Antibody recognition of a DUF2442 domain-containing protein from Methylococcales

A tryptophan in a helix of the target, flanked by phenylalanines, was the most distinctive residue of the site on this Methylococcales DUF2442 domain-containing protein. Beside it lay strands bearing both acidic and basic side chains. All structures and mutational effects described here were computed, and none was measured experimentally.

Target sequence: MSSSKLGKHISEVEVTGITEYGIWILIRGREYFLSYDKFPWFRGQPSEIVCHVREETPGHLYWPKLDVDSSLEIIEHPERFPLVSA

Starting antibody Fv: VH: EVQLVESGAEVKKPGASVKVSCKASGYDSTYPKLHWVRQAPGQRLEWMGWIKLYNGDTKYSQKFQDRVTITRDTSASTAYMELSSLRSEDTAIYYCARQRRRSMSSRSPGGIHNLEYWGQGTLVTVSS VL: QSALTQPASVSGSPGQSITISCTGTSSDVGGYNYYSWFQQHPGKAPKLMLYDVSNRPSGVSSRFSGSKSGNTASLTISGLQAEDEADYYCSSDAGDNKLVFGGGTKLTVL

Numbering is sequential along each chain; antibody residues carry VH or VL, and unprefixed residues belong to the target. In the starting model, CDR-H3 paired its backbone with D67 and D69 and set VH M104 among F39, W41, F42, W63, V68 and I74. Each trial was compared with the baseline, the best design up to that point.

Trial 1. VH D28M, in CDR-H1, lowered predicted affinity. The aspartate had formed a salt bridge with R54 and rested against Y62, whereas the methionine found no stable partner. Losing these contacts probably outweighed any relief from repulsion by E56.

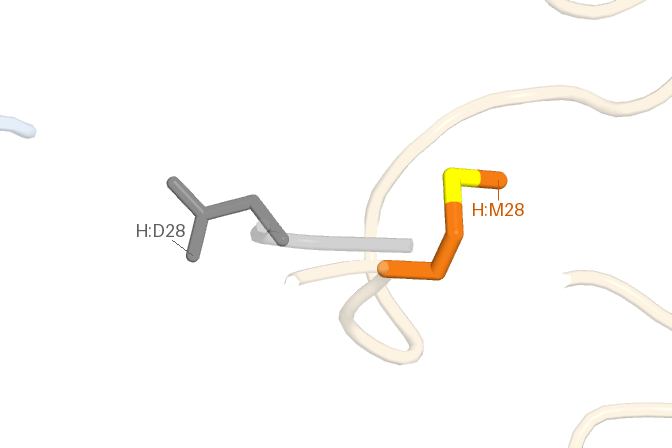
VH D28M, with the old side chain gray and the new one orange; target residues, blue in the close-ups, are too distant to appear here. Throughout, dashed lines are the polar contacts of just the one model drawn; a bond that most other predictions lack is treated as absent in the text.

Trial 2. With VL N33R, in CDR-L1, predicted affinity rose, and this design became the baseline. The asparagine had made no lasting contact, but the longer arginine reached A86. That added reach may explain the gain, although VH M104 lost its contact with W63.

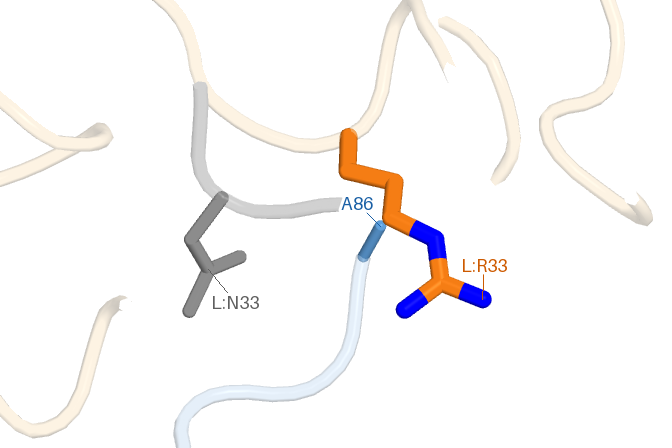
VL N33R beside target A86.

Trial 3. Combining VH R101Y, R102K and S105W in CDR-H3 with VL Y34E in CDR-L1 made predicted affinity fall sharply. In the baseline, VH R101 formed salt bridges with E56 and D69, VH R102 hydrogen-bonded to the L66 backbone, VH S105 touched F81 and VL Y34 touched V84. The variant could not be placed reliably, so the loss of charge at VH 101 was only one possible cause.

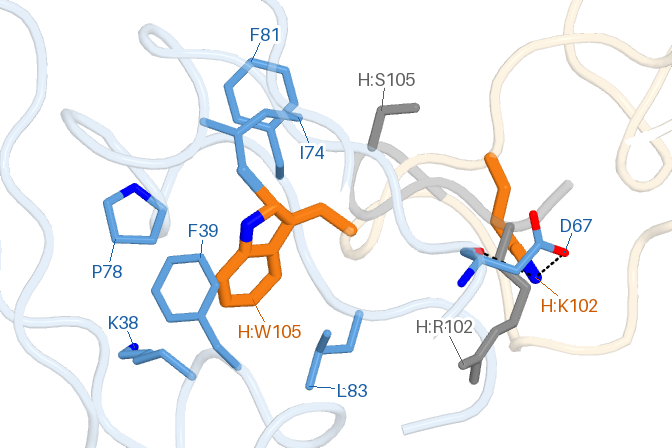
VH S105W and R102K with target residues including D67, I74 and F81.

Trial 4. Predicted affinity fell with VH S105A alone. Alanine lay against F81 as serine had, and VH M104 regained W63. Farther away, however, VH Y27 lost its hydrogen bonds to R54 and E56, and VH D28 its salt bridge to R54, suggesting that the cost arose in CDR-H1.

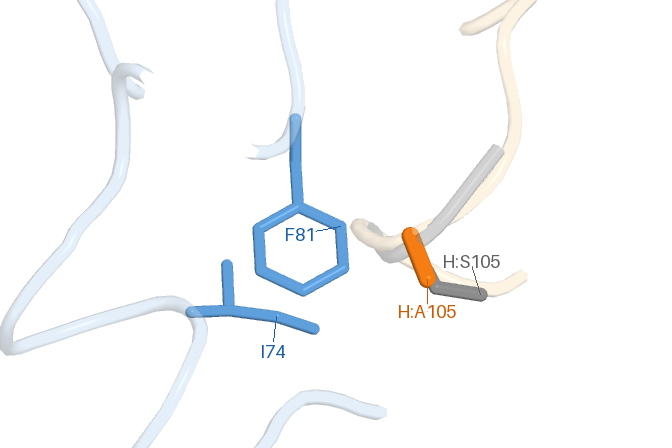
VH S105A with target I74 and F81.

Trial 5. VH P32G in CDR-H1, together with VH R102Q, S105A and S108Y in CDR-H3, raised predicted affinity, and all four were carried forward. The glutamine gave up the bond to L66 but preserved backbone pairing with D67 and D69. The alanine now met I74 as well as F81, a nonpolar setting suited to a methyl group, while the glycine and tyrosine only grazed the target. VH M104 recovered W63, and VH Y27 lost its hydrogen bonds. No single mutation could be credited.

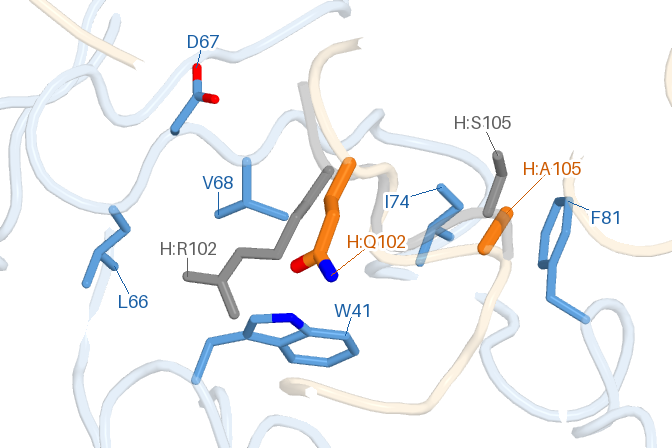
VH R102Q and S105A with target W41, L66, D67, V68, I74 and F81.

Trial 6. VH Y31I, Y108L and P109S with VL Y34D produced a large fall in predicted affinity. In CDR-H1, isoleucine kept P64 but exchanged K65 for D67. Serine kept W41 but lost the proline's contact with P40, and aspartate did not hold V84. A new backbone hydrogen bond from VH L108 to W41 and a salt bridge from VH R101 to D69 apparently failed to offset the reduced packing.

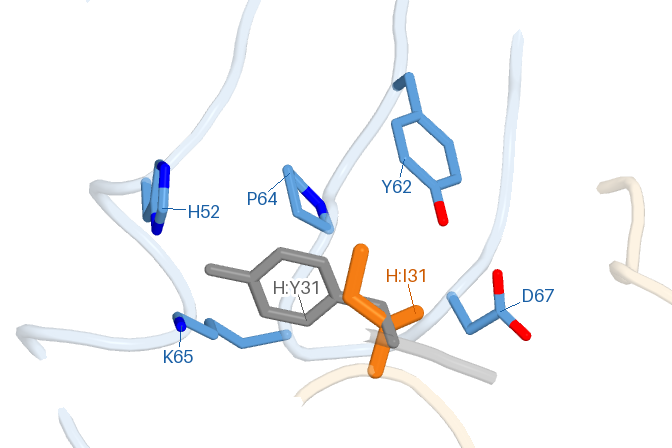
VH Y31I with target H52, Y62, P64, K65 and D67.

Trial 7. When VH Y31L, R101L and S106E were introduced, predicted affinity fell steeply. They removed the aromatic ring beside P64 and K65 and the charge paired with E56, and put an acid where serine had brushed nonpolar L83. Each might have been costly, but no dependable model of the complex emerged.

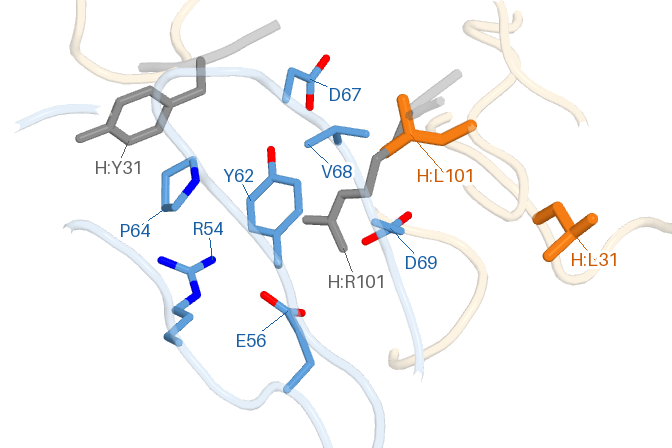
VH R101L and Y31L with target residues including E56, Y62, P64 and D69.

Trial 8. The set of VH K33R, Y54D and S103G with VL Y34T also lowered predicted affinity greatly. Previously, VH K33 had grazed D67, VH Y54 in CDR-H2 had lain along K65, VH S103 had hydrogen-bonded to D69, and VL Y34 had met V84. The variant's orientation was too uncertain to show which change mattered.

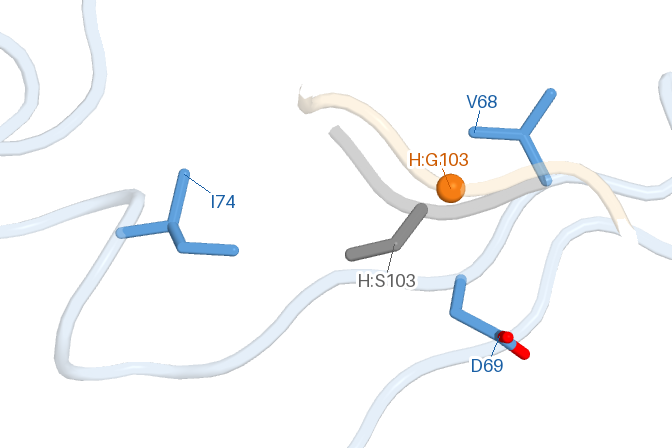
VH S103G with target V68, D69 and I74.

Trial 9. VH G32F by itself caused a steep fall in predicted affinity. Like glycine, phenylalanine only skimmed D67, but the antibody shifted, separating VH Y54 from K65 and VH R107 from F81. The position probably lacked room for a large side chain.

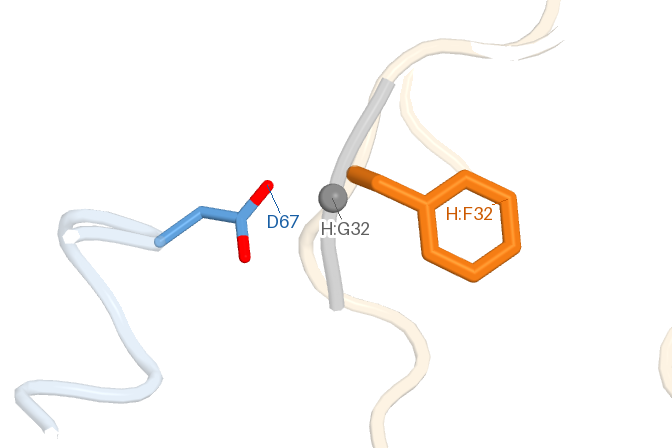
VH G32F beside target D67.

Trial 10. With VH Y54F, R101V and Y108W plus VL Y34E, predicted affinity fell far below the baseline. Valine still touched Y62 and D69 but could not replace the salt bridge to E56, a plausible source of the loss. Phenylalanine retained K65, tryptophan made only glancing contacts, and glutamate lost V84.

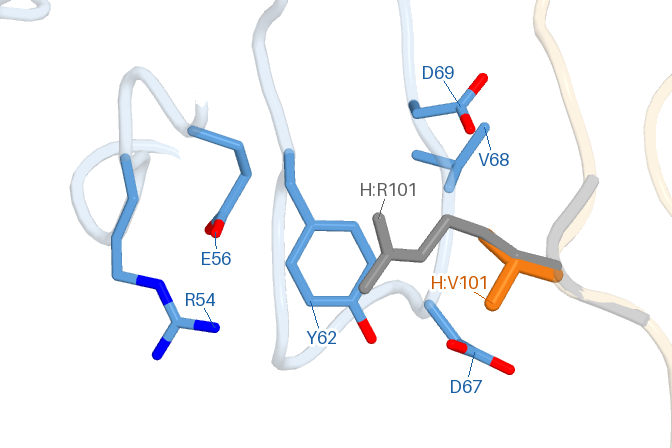
VH R101V with target R54, E56, Y62 and D67 to D69.

Trial 11. The reversions VH Q102R and Y108S, joined by VH A105G and P109G, sharply reduced predicted affinity. Arginine restored the bond to the L66 backbone, but close packing dwindled at I74 and F81 for VH 105, and at P40 and W41 for VH 109. The glycines probably both removed nonpolar surface and loosened the loop.

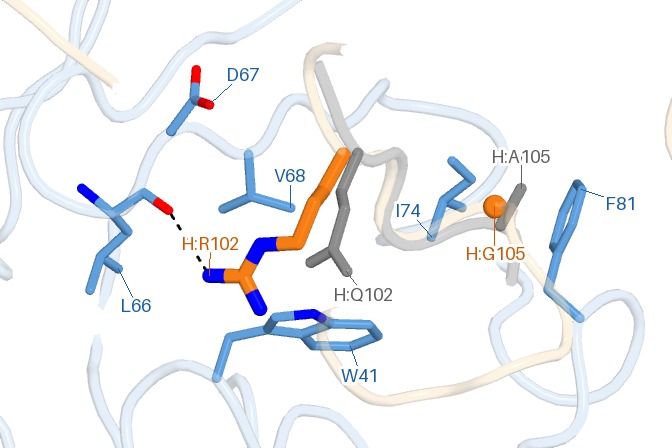
VH Q102R and A105G with target W41, L66, D67, V68, I74 and F81.

Trial 12. Predicted affinity fell after VH L34I, in CDR-H1. Neither side chain engaged the target steadily, and VH R98 even gained a salt bridge to D67, so the contacts did not explain the result.

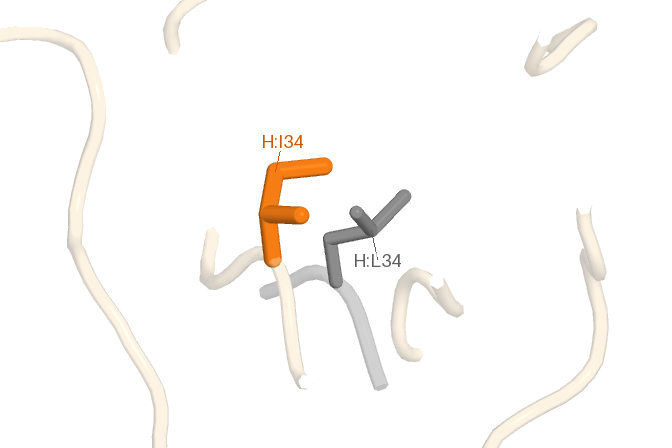
VH L34I, with no target residue near enough to be drawn.

Trial 13. VH G32Y, S106T and R107Y with VL Y34K brought a large drop in predicted affinity. VH R107 had bonded to the K38 backbone and rested on F81 and L83, whereas its replacement only brushed the surface. The threonine gained a backbone hydrogen bond with V84, but VH Y32 and VL K34 had no stable partners. The antibody shifted as in trial 9, again consistent with crowding at VH 32.

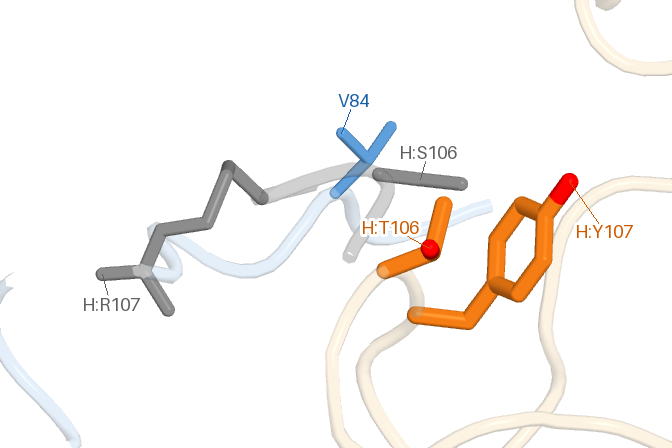
VH R107Y and S106T with target V84.

Trial 14. Under VH G32R, R101N, R107S and P109G, predicted affinity fell heavily. The mutations added bulk near D67 and removed side chains that had engaged E56, F81 and W41. These changes may have compounded, although the complex was too uncertain to interpret.

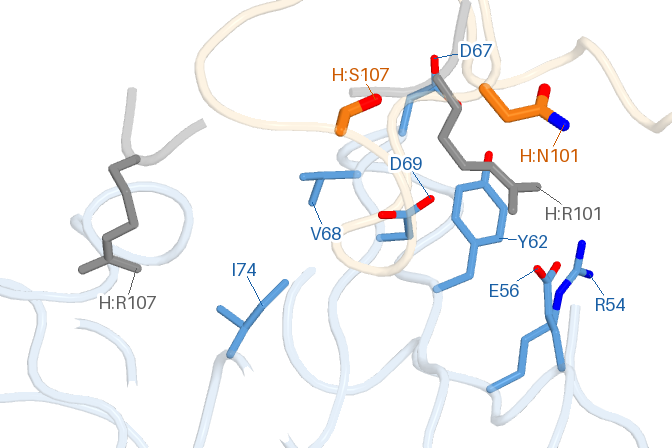
VH R107S and R101N, overlaid on the baseline's pose, with target residues including E56, Y62 and D69.

Trial 15. VL Y34I left predicted affinity essentially unchanged and was not retained. Isoleucine lost the tyrosine's contact with V84, and VH R107 left F81 and L83. Meanwhile VH Y108 settled on V84 and VH P109 on L83, which may have compensated.

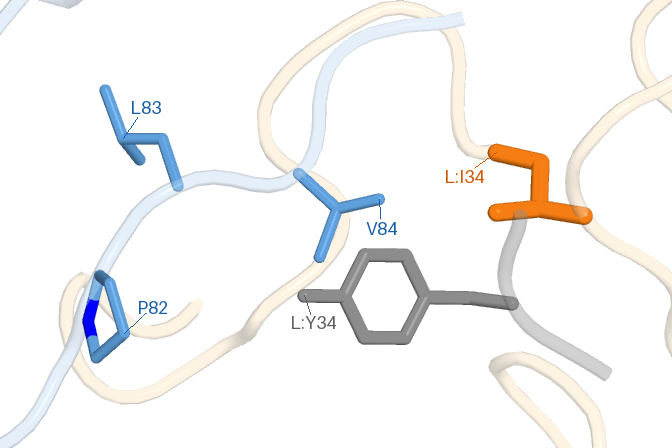
VL Y34I with target P82, L83 and V84.

Trial 16. With VH D28M, Y54F and N114G, predicted affinity rose, and all three were kept. Unlike in trial 1, the aspartate had no stable contact to lose, and the methionine lay against R54, Y62 and P64. Phenylalanine preserved the K65 contact, while VH 114, in CDR-H3, had no steady partner before or after. VH Y27 regained its hydrogen bond to E56 and VH R98 paired with D67, although contacts with L83 and V84 were lost. The methionine plausibly contributed, but its effect was not isolated.

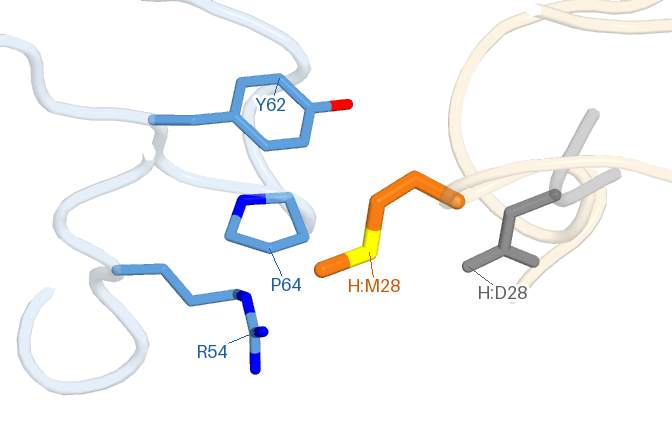
VH D28M with target R54, Y62 and P64.

The design from trial 16 was the best overall, with a confidently modelled interface and a predicted affinity far above that of the start. It carried VH D28M, P32G, Y54F, R102Q, S105A, S108Y and N114G, together with VL N33R.

Final antibody Fv: VH: EVQLVESGAEVKKPGASVKVSCKASGYMSTYGKLHWVRQAPGQRLEWMGWIKLFNGDTKYSQKFQDRVTITRDTSASTAYMELSSLRSEDTAIYYCARQRRQSMASRYPGGIHGLEYWGQGTLVTVSS VL: QSALTQPASVSGSPGQSITISCTGTSSDVGGYRYYSWFQQHPGKAPKLMLYDVSNRPSGVSSRFSGSKSGNTASLTISGLQAEDEADYYCSSDAGDNKLVFGGGTKLTVL

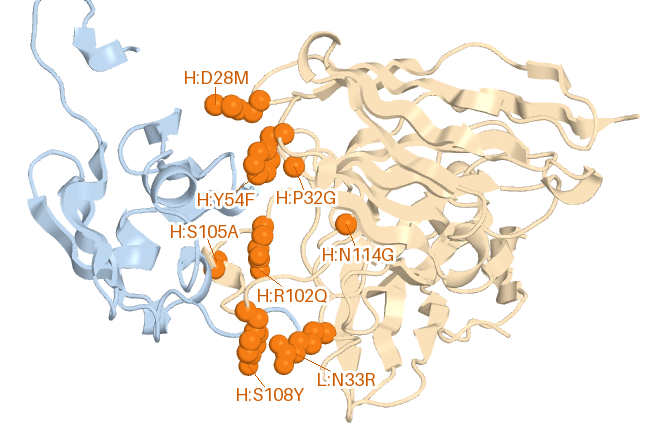
The final complex, with the target pale blue, the antibody pale orange and side chains that differ from the start as orange spheres.

Taken together, the predictions favored a CDR-H3 that paired its backbone with D67 and D69 through VH 102 and 104 and placed a hydrophobic side chain in the cluster around W41. VH M104 filled that role, although alternatives were never tested. Around it, the best design used VH Q102 to hydrogen-bond to W41, VH P109 to cover P40 and W41, and the small VH A105 against I74 and F81. Arginines at VH 101 and 98 complemented the acidic E56, D69 and D67, and aromatic rings at VH 31 and 54 lay against K65. Methionine at VH 28 and alanine at VH 105 depended on context, since each lowered predicted affinity when tried alone. Arginine at VL 33 helped by itself, though its contact did not persist in the final model.

The predictions most directly disfavored bulk at VH 32. They also argued against replacing VH Y31, R101, R107 or P109: every such variant fell far in predicted affinity, although always in the company of other mutations.